The starting design is an antibody Fv that sits against the calponin-homology domain of human spectrin beta chain, non-erythrocytic 1. Its VH domain lies across the target's helices, while VL reaches a neighbouring loop.

The target sequence: KSAKDALLLWCQMKTAGYPNVNIHNFTTSWRDGMAFNALIHKHRPDLIDFDKLKKSNAHYNLQNAFNLAEQHLGLTKLLDPEDISVDHPDEKSIITYVVTYYHYFS

The starting design: VH: QVQLVQSGAEVKKPGASVKVSCKASGYNIALFAVNWMRQAPGQGLEWMGWILLILETITYADKFQGRVTFTLDTSISTAYMELSRLRSDDTAVYYCARSVFHGGGYYFDKWGQGTLVTVSS VL: DVVMTQSPLSLPVTLGQPASISCRSSQSLLHSDGYNYLHWYLQKPGQSPQLLIYLASNRAWGVPDRFSGSGSGTDFTLKISRVEAEDVGVYYCMQSRQTPSTFGQGTKLEIK

Folding the sequences together gives this model.
Amino acid sequence: KSAKDALLLWCQMKTAGYPNVNIHNFTTSWRDGMAFNALIHKHRPDLIDFDKLKKSNAHYNLQNAFNLAEQHLGLTKLLDPEDISVDHPDEKSIITYVVTYYHYFS
Amino acid sequence: QVQLVQSGAEVKKPGASVKVSCKASGYNIALFAVNWMRQAPGQGLEWMGWILLILETITYADKFQGRVTFTLDTSISTAYMELSRLRSDDTAVYYCARSVFHGGGYYFDKWGQGTLVTVSS
Amino acid sequence: DVVMTQSPLSLPVTLGQPASISCRSSQSLLHSDGYNYLHWYLQKPGQSPQLLIYLASNRAWGVPDRFSGSGSGTDFTLKISRVEAEDVGVYYCMQSRQTPSTFGQGTKLEIK
């Protein structure tokens, strides 16, 4: 099993049961920002009112996750919402950032 | 428990190669970088480079470029460092260590026990 | 390469007394993300190095609170408030701001 498959499985397991979150890759599955918020909420539900997030608010969702992760978890904002809320966000950039979540929460 | 266990001491002649193994337990070796350092007798630590499979990244310090190869076998959770064309000044204890990424940087949170490689005629 | 300079290189200390080790880098270790990429390791006699302090001031898991790190930019300090016998060994600072990562030459702490 590839390293990428292992990280993907971790993301899927941690976000199981979250509405509007269906992680199947490290590109398009992340562009609406719901997946990042779900990972944070799974481990720190005190930081995010997940039920109030809307899939249609991609920029807000991305900014919210990146800000909260940096402010409360010390995870540097390696991504900008404008680079992720696009048709084909860069896979390596997303993997790099998600690996920091894995290291923090594992 | 997170653990890194290295292969045993080796004695080599100049011009030979050595391959040191580093077996990881308690975590997925492919998701953390494996770093290699060495420490010559009575000297400090020198970083040789790293391999990080999830990002398909291998970096060799310039000093070792062309002589060192890092590989990783995920099926047995083991990293390898092979150093070729050995010289007497390659005599050192070689360490593997995993790095944890934090923001744009990293630090080494777990180290192997070290492998003494002696190069002598 | 970033040169890391430690002082003193030899540090004899009386049990129960404080100790302080300085580390200076040839270039700033402060990243635009606000972190200093300077870390401290202890190598006890006959052992591999172990992480003490990461990102200048954070204690690693299981490290006693008598160890503290401070500093920013190019000047960093490791302090031990009350030296114990188990603290004997060689202390290294390391930077991870630039490749290759580089270490100081080490400070040997001994009980006198």

Binder residues carry a VH or VL prefix, and residues without one belong to the target. Numbering runs sequentially along each chain, with no antibody scheme applied.

In CDR-H1, VH Ala30 and VH Leu31 rest on Ala3, while VH Leu31 and VH Phe32 meet Tyr102 and His103. In CDR-H2, VH Ile54 fits among Ala3, Lys4, Leu7, Ile95 and Val99, with VH Leu55 on Ile95 and Thr96. CDR-H3 holds His103 through VH Phe101. In CDR-L1, VL Asp33 hydrogen-bonds to Thr76 and VL Tyr35 to the backbone of Gly74.

All structures and outcomes here come from a prediction model, not an experiment. Each round mutates the running best and is compared with it.

What does VH F101Q do in CDR-H3? It ranks better and becomes the running best. Like the phenylalanine, the glutamine lies against His103 and hydrogen-bonds to it through its backbone. An aromatic ring is evidently unnecessary for that job, though the unchanged contacts do not explain the gain.

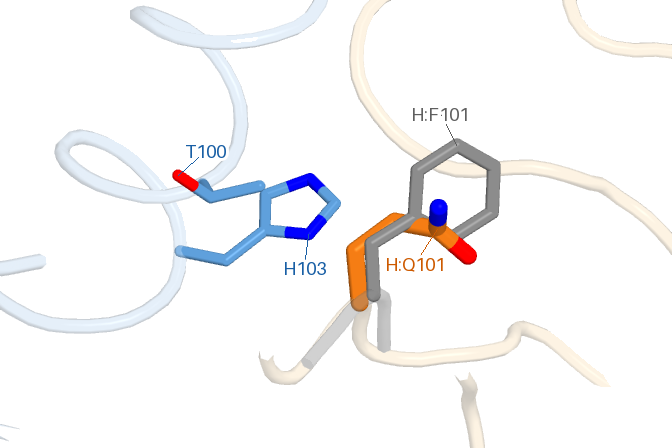
VH F101Q beside Thr100 and His103, with the old side chain in gray, the new one in orange and target residues in blue. The close-ups each come from a single predicted structure, whose polar contacts are dashed; only those that persist from model to model count as bonds in the text.

How does VH L55Y fare in CDR-H2? It is predicted to be damaging and is dropped. The leucine touches Lys92, Ile95 and Thr96 and makes a backbone hydrogen bond to Lys92. Tyrosine keeps only Thr96, and neighbouring VH Ile54 loses Lys4 and Val99. The long, rigid ring probably fits this helix face less well than a branched aliphatic side chain.

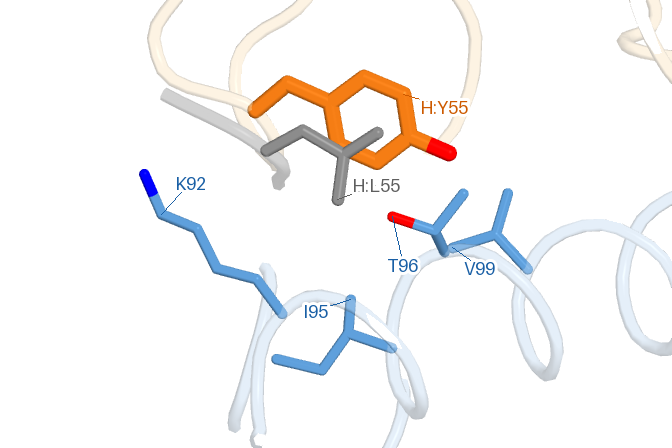
VH L55Y with Lys92, Ile95, Thr96 and Val99.

What about VH V100N, in CDR-H3? The design ranks worse, so valine stays. Either residue only grazes His103, but contacts shift elsewhere. VH Leu31 gains Ala6 and VH His102 gains Leu73 and Tyr104, while VH Ile54 loses Leu7 and VL Asp33 lets go of Thr76. The polar replacement may act indirectly, by changing how the loop sits.

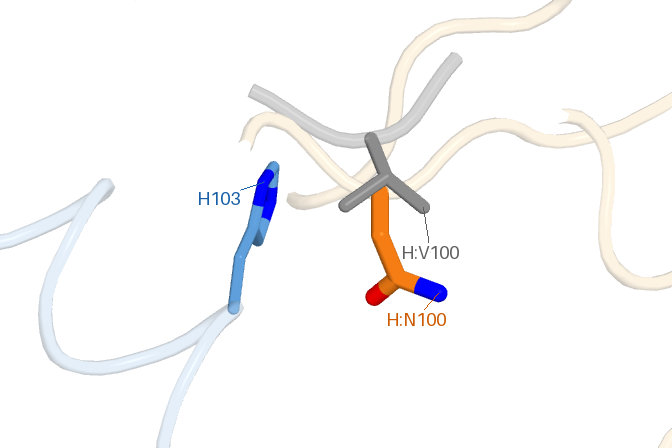
VH V100N next to His103.

What happens when VH L55E, VH H102K and VL Y37Q arrive together? They rank far worse and are discarded. Beforehand, VH Leu55 lies on Lys92, Ile95 and Thr96, while VH His102 in CDR-H3 skims Leu73 and Gly74, and VL Tyr37 in CDR-L1 skims Thr76. Afterwards the model cannot place the binder reliably. A charge beside hydrophobic Ile95 is a plausible cause, but the three effects cannot be separated.

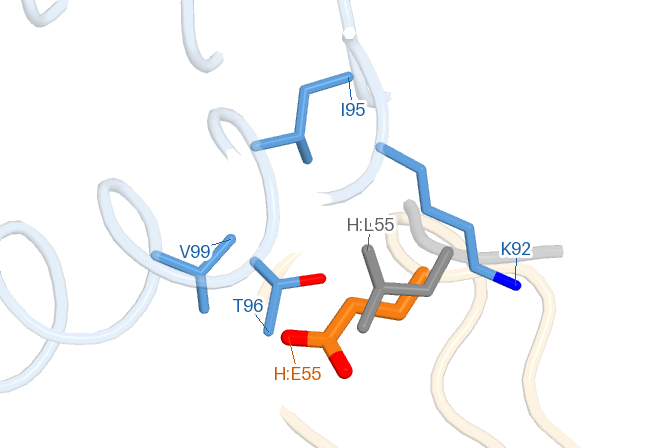
VH L55E with Lys92, Ile95, Thr96 and Val99.

How does the design respond to VH I54D, VH T57E and VH G104H? The set is predicted to be severely damaging and is not kept. It replaces an isoleucine in a largely hydrophobic patch, a CDR-H2 threonine at the edge of Lys92, and a CDR-H3 glycine whose backbone bonds to Thr76. No dependable pose emerges. Burying aspartate would mean stripping water from a charge, which could be costly, although the other mutations may contribute.

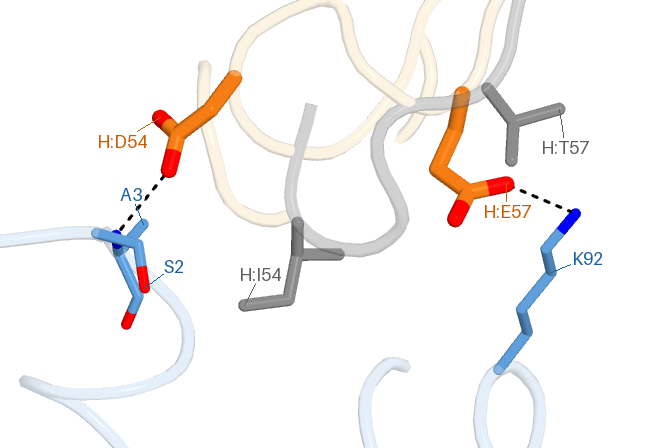
VH I54D and VH T57E near Ser2, Ala3 and Lys92, with the old binder laid onto the new pose.

What comes of combining VH F32H, VH H102Y and VL D33Y? They are predicted to be tolerated, with no real change in rank, and the running best stands. VH His32 keeps His103 but loses Tyr102, and VH Ile54 loses Leu7. Meanwhile VH Tyr102 turns a glancing contact into hydrogen bonds to the backbones of Leu73 and Gly74, plus packing against Gly74 and Leu75. VL Tyr33 gives up the hydrogen bond to Thr76 but spreads over Glu70, Thr76 and Lys77. Gains around the target's loop may offset losses on its helices.

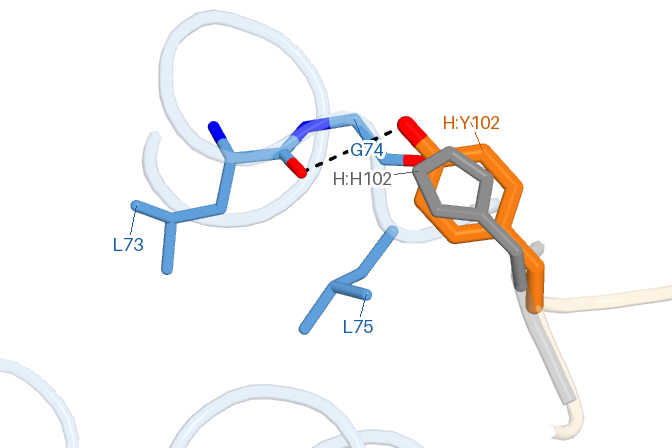
VH H102Y beside Leu73, Gly74 and Leu75.

What is the effect of VH F108L, at the base of CDR-H3? It ranks about the same and is not adopted. Neither side chain makes lasting contact with the target, which fits the flat result. VL Asp33 loses its hydrogen bond to Thr76 at no evident cost.

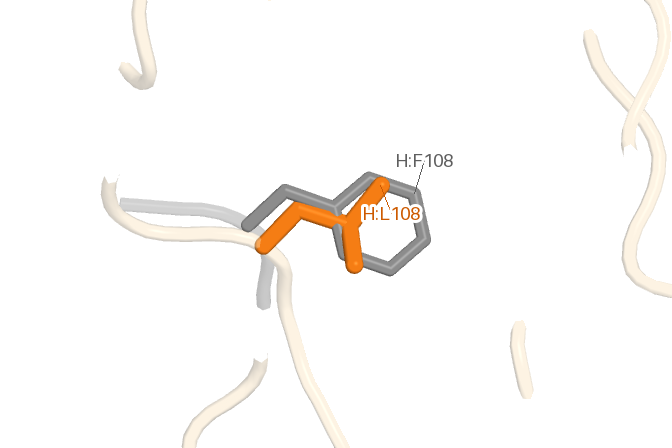
VH F108L, with no target residue close enough to be drawn.

How does VH H102Y do alone? It is probably inferior by the score, so histidine stays. Where the histidine brushes Leu73 and Gly74, tyrosine hydrogen-bonds to the Leu73 backbone and leans on Gly74 and Tyr104. These contacts do not explain a decline, a reminder that touching more of the target need not improve a design.

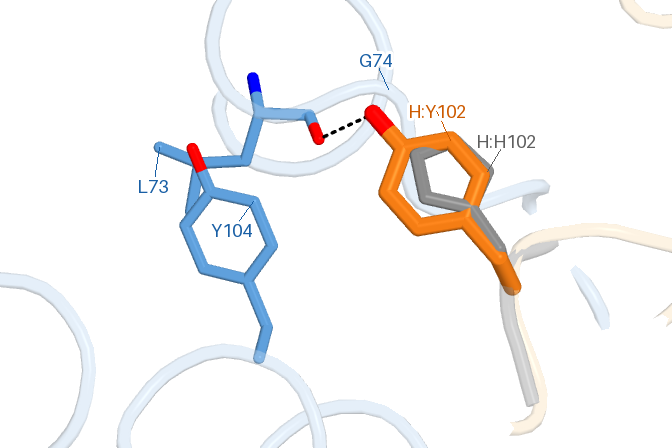
VH H102Y with Leu73, Gly74 and Tyr104.

What does VH F32L do in CDR-H1? It ranks worse and is set aside. Leucine holds His103 but loses the phenylalanine's contact with Tyr102. VH Tyr27, VH Asn28 and VH Arg98 pick up contacts with that pair, yet VH Leu31 loses its backbone bond to His103 and VH Ile54 slips off Leu7 and Val99. A flat ring against these two aromatic residues may help seat both loops.

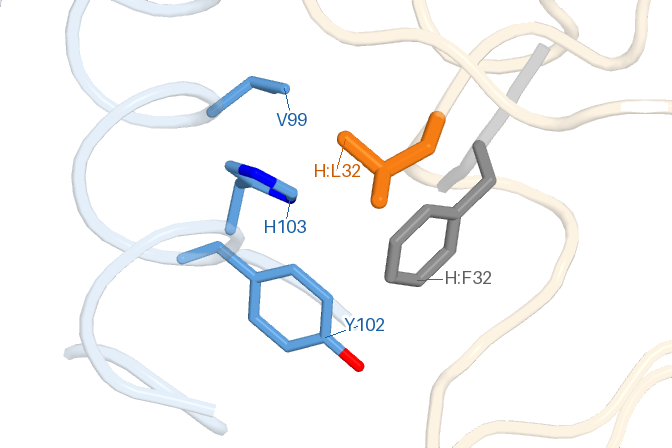
VH F32L near Val99, Tyr102 and His103.

And VH L52F, in CDR-H2? It is predicted to be strongly advantageous and joins the running best. The leucine has no steady hold on the target, whereas phenylalanine just reaches Val99 and His103, and VH Leu55 loses Ile95. Such light contact hardly accounts for so large a gain. The ring may fill spare space or brace the surrounding loops.

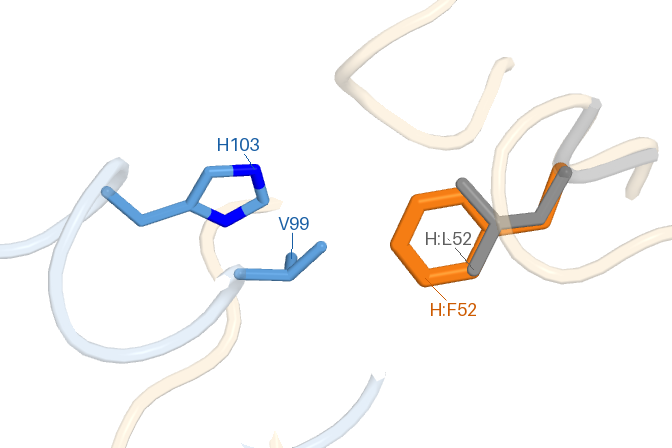
VH L52F with Val99 and His103.

Where do VH I54V, VH H102L and VL Y37L take the design? It is superior by the score, and all three are carried forward. The smaller VH Val54 keeps only Ala3 from the isoleucine's broad patch, while VH Leu55 regains Ile95. VH Leu102 replaces the histidine's faint contacts with backbone hydrogen bonds to Thr76, and VL Leu37 gives up the tyrosine's light touch on that residue. CDR-H3 may now lie more comfortably along the target's loop, but no single mutation can take the credit.

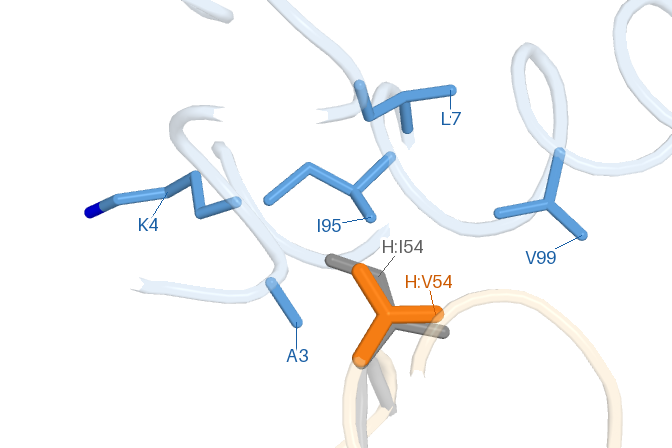
VH I54V among Ala3, Lys4, Leu7, Ile95 and Val99.

What follows from VH V54I, VH Q101F and VH F108S? The combination ranks worse and is dropped. VH Ile54 again extends beyond Ala3 to Lys4, Ile95 and Val99. VH Phe101 keeps the backbone bond to His103 but packs against Thr96 and Thr100 instead, and VH Ser108, like its predecessor, stays off the target. Although VH Glu56 gains a salt bridge to Lys92, VH Ala30 and VH Leu53 lose Ala3, and VH Leu31 loses Leu7. Those losses may matter, or serine may support the loop's base poorly.

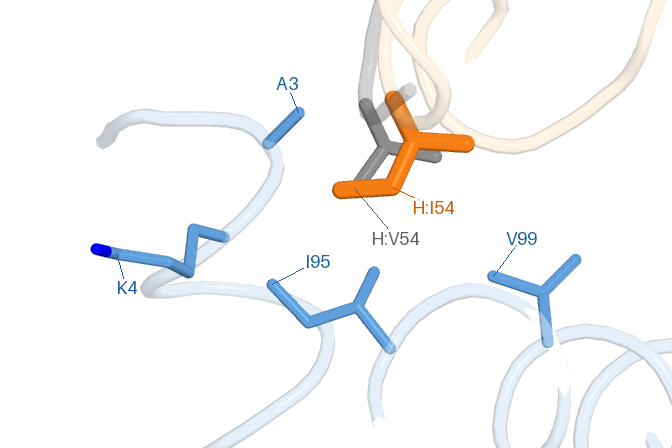
VH V54I with Ala3, Lys4, Ile95 and Val99.

How do VH F32L, VH L55I and VH L102Y fare together? They are far inferior by the score, and none is kept. VH Leu32 still meets Tyr102 and His103, but VH Ile55 loses Thr96 and the backbone bond to Lys92. VH Tyr102 trades the bonds to Thr76 for contacts with Leu75 and His103, while VH Leu31 and VH Gln101 both lose their backbone bonds to His103. This disrupted network is a likely cause, though it cannot be pinned on one mutation.

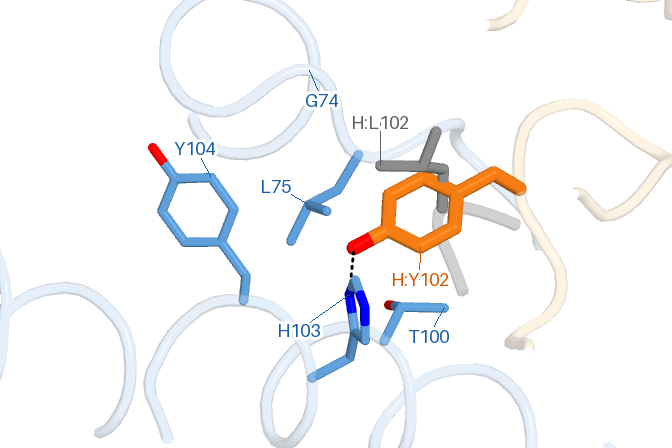
VH L102Y with Gly74, Leu75, Thr100, His103 and Tyr104.

What does VH G104Q change in CDR-H3? The rank hardly moves, and glycine stays. Glutamine preserves the backbone bond to Thr76 and adds packing against it. Elsewhere VH Glu56 gains a salt bridge to Lys1, while VH Leu53 loses Ala3 and VL Asp33 loses its bond to Thr76. There seems to be room for this side chain, but no net reward.

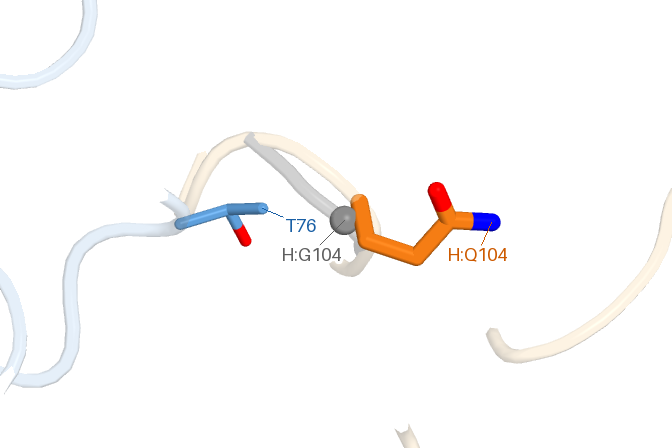
VH G104Q beside Thr76.

What about VH N28V with VL H31S and VL D33R? They are predicted to be tolerated without benefit, leaving the running best unchanged. In CDR-H1, VH Val28 grazes Ala6 and Tyr102 just as asparagine does, and in CDR-L1, VL Ser31 loses a faint touch on Thr76. VL Arg33 turns the aspartate's repulsion from Glu70 into a salt bridge but approaches positively charged Lys77. VH Leu102 also exchanges its bonds to Thr76 for packing against Leu75 and Tyr104. These trades may cancel.

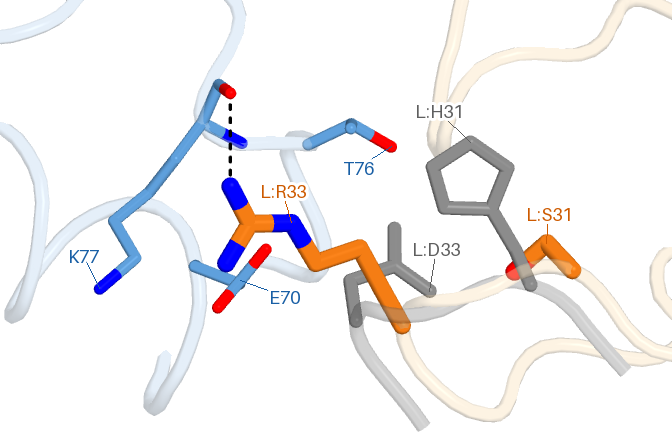
VL D33R and VL H31S near Glu70, Thr76 and Lys77.

How does VL D33K do by itself? It ranks about level and is not taken up. Lysine forms a salt bridge with Glu70, loses the aspartate's hydrogen bond to Thr76 and comes close to Lys77. With opposite charges near each other on the target, either charge on the binder seems to meet both attraction and repulsion.

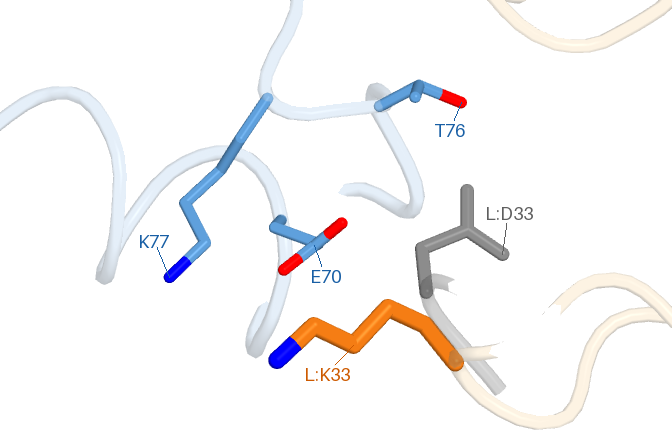
VL D33K with Glu70, Thr76 and Lys77.

What happens with VH F32Y? It is predicted to be neutral, so phenylalanine remains. Both rings lie against Tyr102 and His103, and the added hydroxyl makes no new hydrogen bond to the target. Alongside the poorer leucine variants and the tolerated set containing histidine, this suggests that the aromatic ring is what counts.

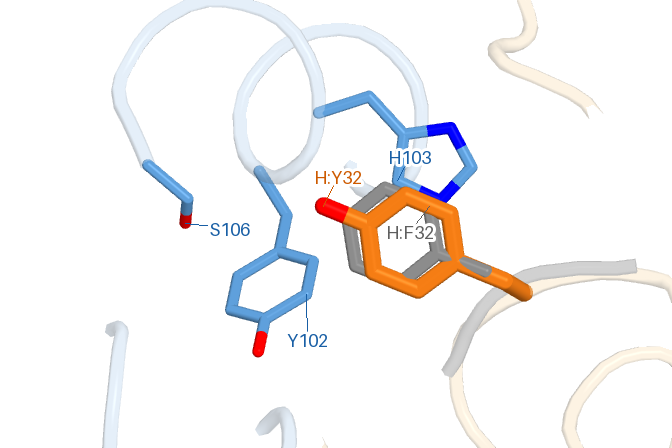
VH F32Y beside Tyr102, His103 and Ser106.

How does CDR-H1 take VH L31W? The design ranks far worse, and leucine is retained. That leucine nestles among Ala3, Leu7 and Tyr102, with its backbone bonded to His103. With tryptophan, the model finds no trustworthy placement for the binder. The double ring is probably too large for this niche between helices.

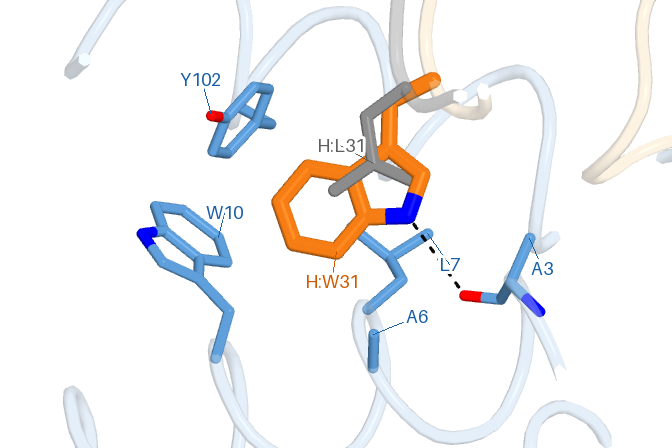
VH L31W with Ala3, Ala6, Leu7, Trp10 and Tyr102.

The overall best design carries VH L52F, VH I54V, VH F101Q, VH H102L and VL Y37L. It ranks far better than the start, and its interface is predicted with confidence.

Its sequence: VH: QVQLVQSGAEVKKPGASVKVSCKASGYNIALFAVNWMRQAPGQGLEWMGWIFLVLETITYADKFQGRVTFTLDTSISTAYMELSRLRSDDTAVYYCARSVQLGGGYYFDKWGQGTLVTVSS VL: DVVMTQSPLSLPVTLGQPASISCRSSQSLLHSDGYNLLHWYLQKPGQSPQLLIYLASNRAWGVPDRFSGSGSGTDFTLKISRVEAEDVGVYYCMQSRQTPSTFGQGTKLEIK

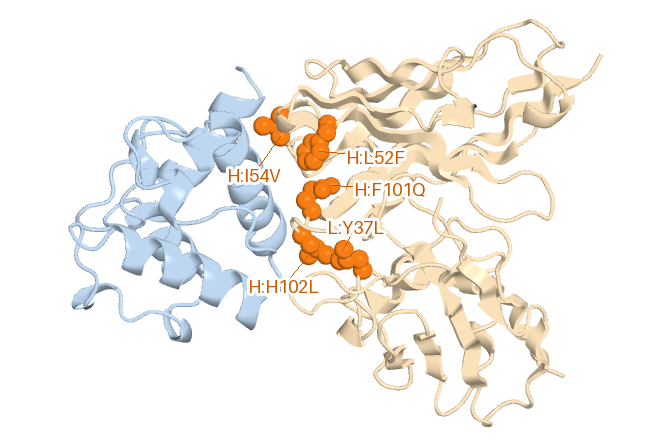
The final complex, with the target in pale blue, the binder in pale orange and side chains that differ from the start as orange spheres.

For this target, the predictions favor a close hydrophobic fit on the helices. That means leucine at VH 31 against Ala3, Leu7 and Tyr102, phenylalanine or tyrosine at VH 32 against Tyr102 and His103, and leucine at VH 55 against Ile95 and Thr96. Aliphatic VH Ala30, VH Leu53 and VH Val54 gather around Ala3. Phenylalanine at VH 52 and glutamine at VH 101 each bring a predicted gain alone, whereas VH Val54, VH Leu102 and VL Leu37 are supported only as a group.

The predictions also favor preserving the binder's backbone hydrogen bonds: from VH 31 and VH 101 to His103, from VH 55 to Lys92, and from VH 102 and VH 104 to Thr76. VL 33, near both Glu70 and Lys77, accepts either charge.

They argue against tryptophan at VH 31, tyrosine at VH 55, leucine at VH 32, asparagine at VH 100 and, less firmly, tyrosine at VH 102. Acidic residues at VH 54 and VH 55 appear only in combinations, but those rank far worse, so these positions are probably best kept compact and hydrophobic.